The target was a MoaD/ThiS family protein from Actinomycetota.

Target sequence: MKVKLRNPDRLLEISGPRTVTALLNQLEVVSEGVLVIRDATLLTRDERLGPDDEIEIRPVLSGGSHPAGDGR

Starting binder: GYIKVRFRLDGLRILAALDDNGLLQILIEDENGEYAYARLEYKEGKVKKLFVTKNIDEKTLNKVIDKVIKEIKKLQ

Structure prediction before any mutation:
């Protein structure tokens, strides 16, 4: 799947995750600090992902953790 | 199990998703790609704000929420 991230803007190609939660865990992103979009639609955490999905992840807060340490 | 709505209001693009647990998420995007976000508890047509980004005034946010609730009720 293709994943667009922001701050900094980057495009990743990812395989393996089957849910939004699994994707965010693989990217080491704090889930409360982002929203996830597919096909101009917000996804919930339990939604399933396919290998050909195009996903956008947008930051909305620091997610209860400070982002300076979480970018990894 | 999910209810998803999208519409335009006063030049804004609105995306909203309600899950089976009553978690309502709203993305509010302007024509320049700048955006605000709200997370709410939704129960029986009523909401409780859990988190709102600081870049949206309360009047605009409440107008969006009212329309989101109206659109959700059409799908229920």
């Amino acid at each position: 799947m293709k994943v667009k991230l922001r701050n900094p803007d980057r495009l990743l190609e990812i395989s393996g995750p089957r849910t939004v939660t699994a994707l965010l865990n693989q990217l080491e992103v704090v889930s409360e600090g982002v929203l996830v979009i597919r096909d101009a639609t917000l996804l919930t955490r339990d939604e399933r992902l396919g290998p050909d999905d195009e996903i956008e992840i947008r930051p909305v807060l620091s997610g209860g953790s400070h982002p300076a340490g979480d970018g990894r | 199990g999910y209810i998803k709505v999208r519409f335009r209001l006063d030049g804004l693009r609105i995306l909203a998703a309600l899950d089976d647990n009553g978690l309502l998420q709203i993305l509010i995007e302007d024509e320049n790609g700048e955006y605000a976000y709200a997370r709410l508890e939704y129960k029986e047509g009523k909401v409780k704000k859990l988190f709102v980004t600081k870049n949206i005034d309360e009047k605009t946010l409440n107008k969006v929420i009212d329309k989101v609730i109206k659109e959700i009720k059409k799908l229920q």

All structures and binding effects here are model predictions, so experiments might show something different.

The first candidate combined Y2P and K54Y, and its predicted affinity exceeded that of the starting design. In one binder loop, Y2 had rested against target T44 and E47, and proline kept only E47. In another, K54 had lacked a steady partner, whereas tyrosine lay against target S62. That added surface may have helped, though the mutations were not tested separately. Both were carried forward.

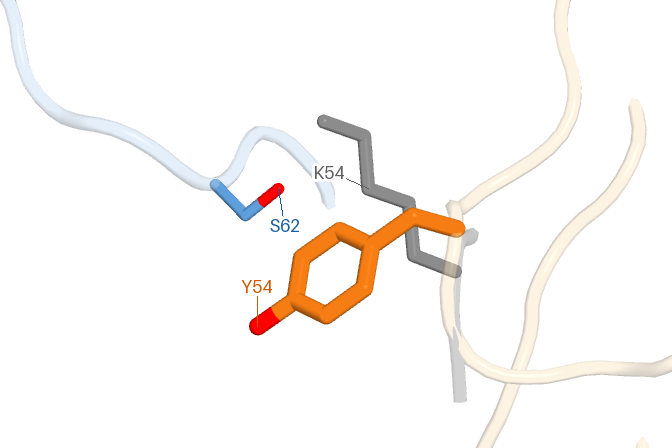
K54Y beside target S62, with the old side chain gray, the new one orange and target residues blue. In every panel, a dashed line is a polar contact in that particular model; the text counts only contacts that most of the models share.

Following G1R and Y35N, predicted affinity decreased sharply relative to the running best. Binder position 1 made no lasting contact either way. Y35, on strand 4, had leaned against target R58 and hydrogen-bonded to the backbone of target P59. The shorter asparagine only grazed R58, which probably explained much of the loss.

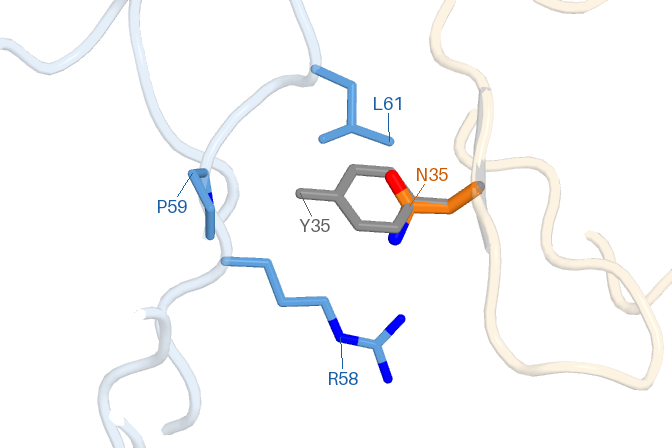
Y35N with target R58, P59 and L61, the old binder overlaid on the new pose.

The A17F/Q25F variant was predicted to be a far worse binder than the running best. A17, on strand 2, had sat against target L42, while Q25, on strand 3, had brushed target L42 and L43. The variant could not be placed reliably, so its contacts were unknown, but two rings may have crowded that spot.

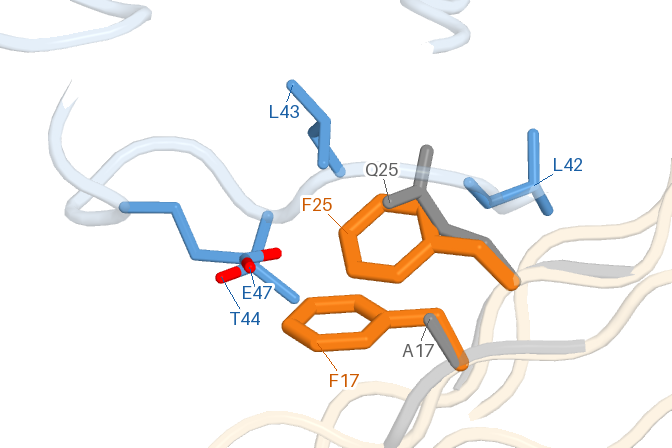
A17F and Q25F overlaid on the earlier pose, with target L42, L43, T44 and E47.

The predicted affinity conferred by A16V and R39Q trailed that of the running best. The binder lost faint contacts from A16 to target L42 and from R39 to target E32. Its L27 also came away from L42, so a small shift may have loosened the hydrophobic packing.

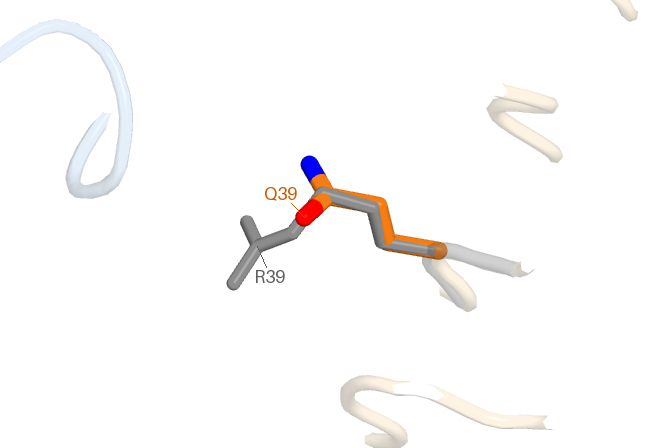
R39Q, with the old binder overlaid on the new pose and no target residue near enough to draw.

With A17W and L27A, modelled affinity fell far below the running best. Binder A17 had contacted target L42, and L27, on strand 3, had covered target L35 and L42. No dependable complex emerged. Tryptophan may have been too large for its site, while alanine would have left those leucines less covered.

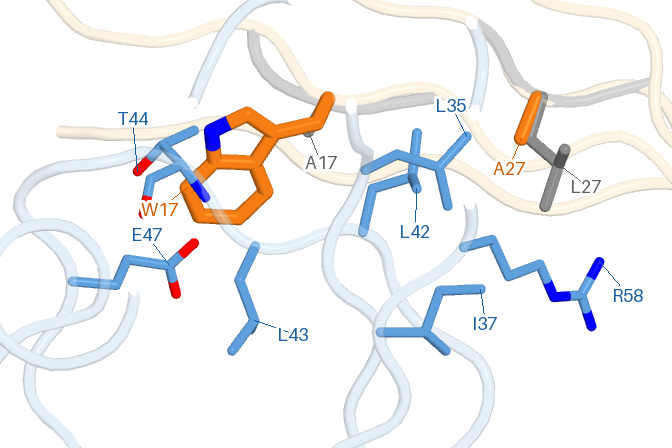
A17W and L27A overlaid on the earlier pose, with target residues including L35, I37 and L42.

The Y35E/Y54E variant was expected to bind much more weakly than the running best. Binder E35 formed a salt bridge with target R58 in place of the tyrosine's packing and hydrogen bond, but binder E29 lost its own bridge to R58. E54 also gave up target S62. In effect, one salt bridge replaced another while both aromatic contacts vanished.

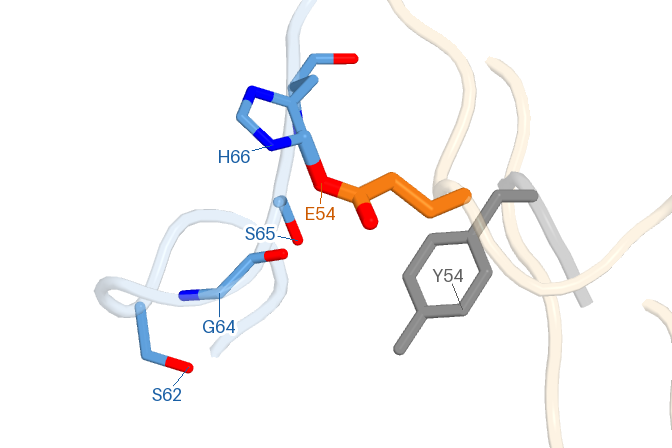
Y54E with target S62, G64, S65 and H66.

D19Q and R39H gave a predicted affinity far behind that of the running best. Glutamine on strand 2 still met target T44, as aspartate had. Histidine lost the arginine's light touch on target E32, and binder P2 left target E47. These modest changes did not explain so large a drop.

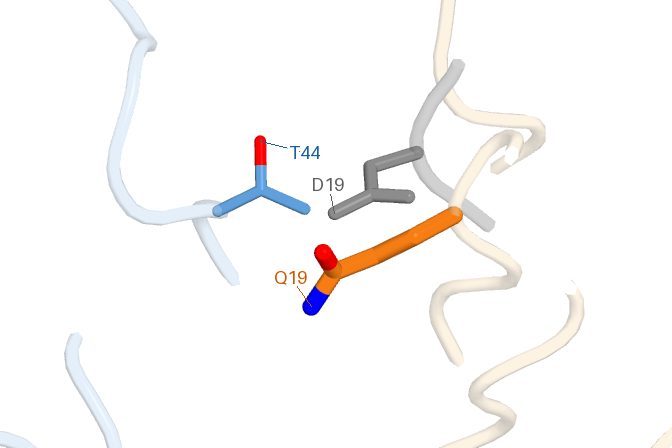
D19Q with target T44.

Computed affinity decreased from the running best after Y35F and Y37I, both on strand 4. Isoleucine preserved the binder's contacts with target L35 and V60. Phenylalanine stayed against target R58 but had no hydroxyl to bond with the P59 backbone. This suggested that the hydroxyl mattered, although the smaller residue at 37 could have contributed.

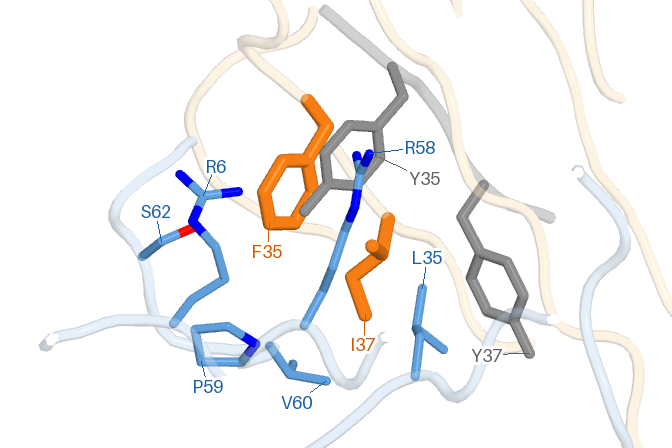
Y35F and Y37I with target residues including L35, R58, P59 and V60.

The L15A/Q25F variant was a worse predicted binder than the running best. L15, on strand 2, had nestled against target A40 and L42, which alanine could hardly reach. Binder F25 only skimmed L42, and binder R6 lost its hydrogen bond to the A40 backbone. The ring apparently could not make up for the missing leucine.

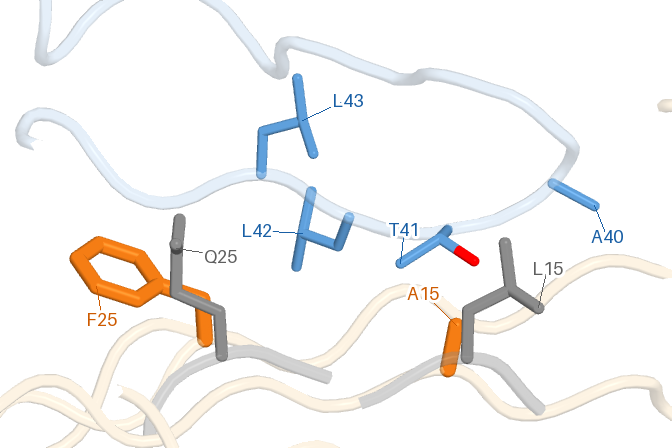
L15A and Q25F with target A40, T41, L42 and L43.

The modelled affinity conferred by L15Y and Y35M fell well short of the running best. The mutations put a bulkier residue where the binder met target A40 and L42, and removed the ring and hydroxyl that had engaged target R58 and P59. The binding arrangement was too uncertain to tell which mattered more.

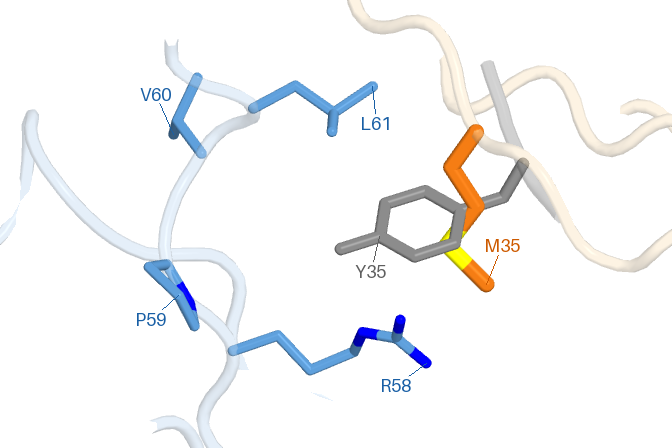
Y35M with target R58, P59, V60 and L61.

Following K4Y and R39N, predicted affinity dropped steeply from the running best. K4, on strand 1, had lain along target T41, hydrogen-bonded to the L42 backbone and paired with E47. Tyrosine could not supply that charge, and asparagine removed the positive charge near target E32. With no trustworthy placement of the variant, the cause stayed open.

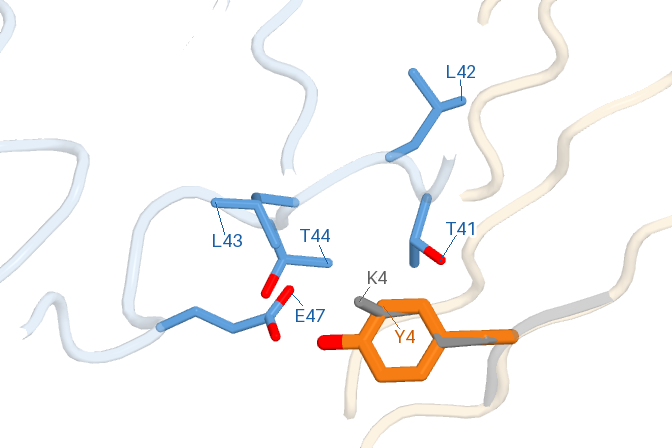
K4Y overlaid on the earlier pose, with target residues including T41, L42 and E47.

The E29K/Y35R variant was computed to be a much poorer binder than the running best. K29, on strand 3, lost the glutamate's salt bridge to target R58, and binder R35 merely brushed target L61. Binder E34 took up R58 instead, but placing two positive charges near that arginine, and losing the tyrosine, probably outweighed this.

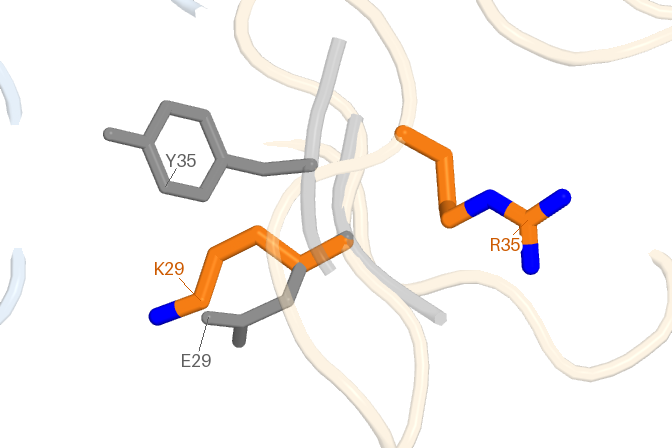
Y35R and E29K, with the old binder overlaid on the new pose and no target residue near enough to draw.

The predicted affinity conferred by K4L and L27M roughly equalled that of the running best, and neither was kept. Leucine retained target T41 but lost the lysine's polar bonds, and methionine held target L35 but not L42. Binder P2 left target E47, while binder L15 gained target I37 and binder Y35 gained target L35. The new hydrophobic contacts may have offset the losses, so the lysine's charge seemed dispensable here.

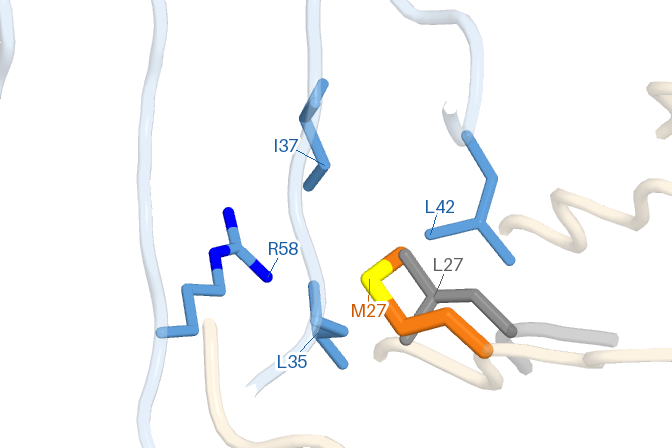
L27M with target L35, I37, L42 and R58.

With K4A and R6H, both on strand 1, expected affinity decreased greatly from the running best. Alanine scarcely reached target T41 and L42, histidine lost the arginine's hydrogen bond to the target A40 backbone, and binder P2 again left target E47. Unlike leucine, alanine offered little packing in exchange for the polar bonds.

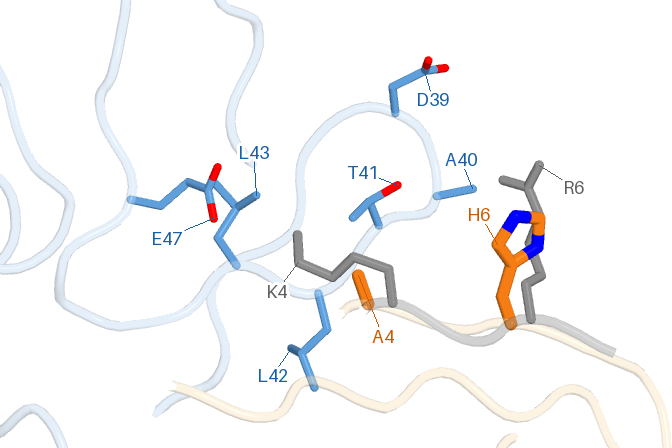
K4A and R6H with target residues including A40, T41, L42 and E47.

The N21K/L27Y variant was predicted to be a better binder than the running best. In a binder loop, the previously unengaged position 21 formed a salt bridge with target D46. Y27 kept target L35 and L42, added I37 and hydrogen-bonded to R58. Tyrosine seemed well suited to a hydrophobic patch with a polar edge, though the credit could not be divided.

Elsewhere, binder Q25 bonded to the target L43 backbone, binder L15 reached target T41, and binder Y35 reached target L35. Both mutations were carried forward.

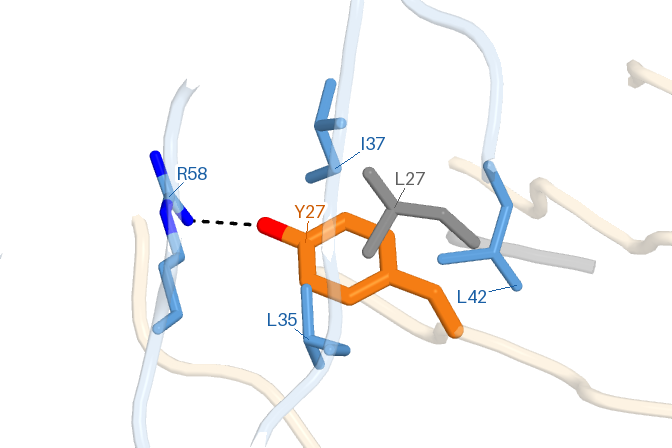
L27Y with target L35, I37, L42 and R58.

K4R and L50N yielded a modelled affinity below that of the new running best. Arginine kept the lysine's bonds to target L42 and E47 and took up target T41, which binder L15 lost. Binder P2 moved from target E47 to T44, and N50, on strand 5, lost the leucine's slight contact with target R72. This reshuffling gave no clear reason for the decline.

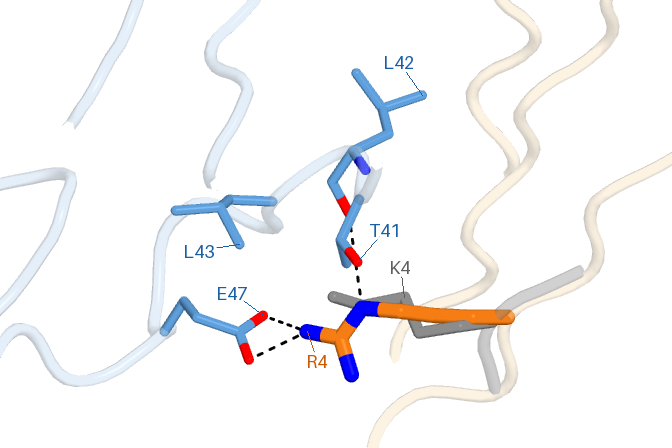
K4R with target T41, L42, L43 and E47.

Following A17Q and L50M, predicted affinity decreased heavily against the running best. Binder A17 had fitted against target L42 and binder L50 had grazed target R72, but the variant found no convincing position. Like phenylalanine and tryptophan before it, glutamine may have been too big for position 17, although each came with a second mutation.

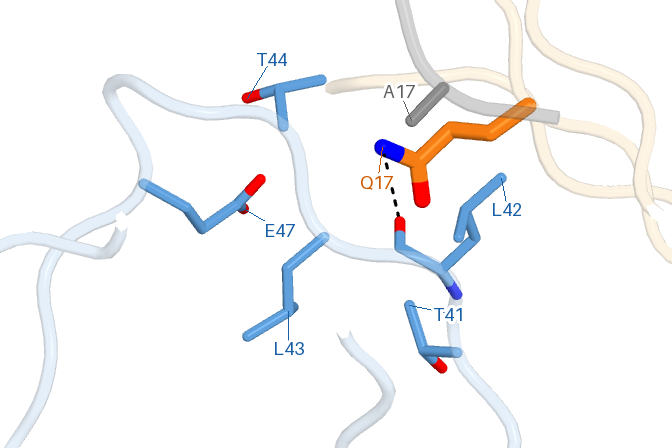
A17Q overlaid on the earlier pose, with target L42 and its neighbors.

The A36S/V64A variant was a better predicted binder than the running best, and both mutations were kept. Neither binder position, 36 on strand 4 or 64 in the helix, steadily contacted the target before or after. However, binder F51 moved from target L61 to S62, binder T53 took up L61, and binder V52 formed a backbone-to-backbone hydrogen bond with target G63. The effect was presumably indirect, perhaps through a slight repositioning of strand 5.

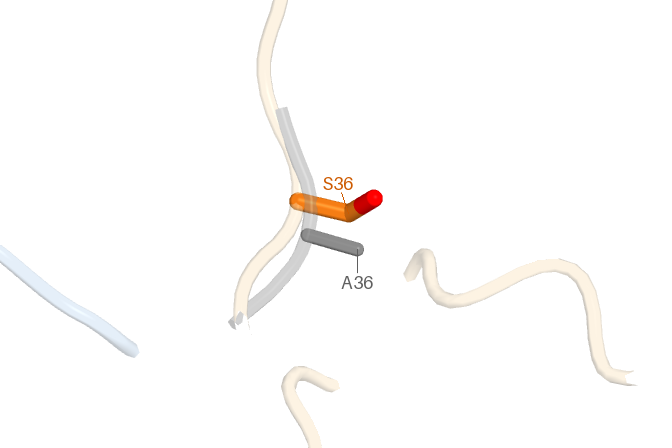
A36S, with no target residue near enough to draw.

That candidate was the best overall, carrying Y2P, N21K, L27Y, A36S, K54Y and V64A. It was predicted to bind far better than the start, with a confidently modelled interface, although the K21 salt bridge was no longer evident.

Final binder: GPIKVRFRLDGLRILAALDDKGLLQIYIEDENGEYSYARLEYKEGKVKKLFVTYNIDEKTLNKAIDKVIKEIKKLQ

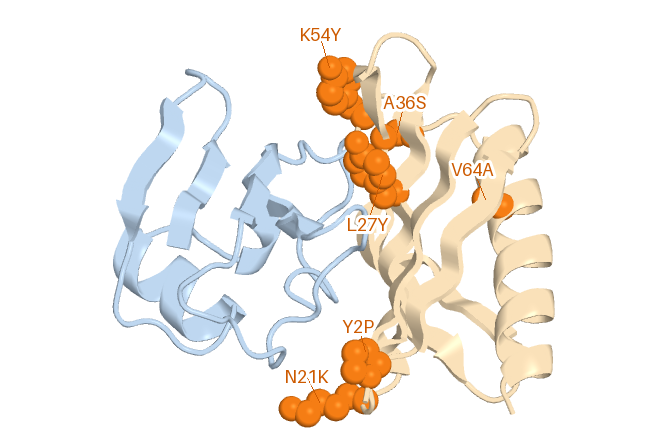
The whole final complex, with the target pale blue, the binder pale orange and side chains differing from the start as orange spheres.

Overall, the predictions favored covering the target's hydrophobic L35, I37, L42 and V60, using leucine at binder position 15, a small alanine at 17 and tyrosines at 27 and 37. Around target R58 they favored glutamate at binder 29 and tyrosine at 35, whose ring met the arginine while its hydroxyl reached the P59 backbone. At the edges, binder K4 paired with target E47, although leucine was tolerated alongside L27M, and binder R39 engaged target E32. Binder residues 51 to 54 held target V60 to G63 through packing and backbone hydrogen bonds.

Since mutations always came in pairs, the warnings were inferences. The predictions disfavored enlarging binder A17, replacing Y35 or R39, shrinking positions 4, 15 or 27 to alanine, and placing positive charge at 29 and 35, next to target R58.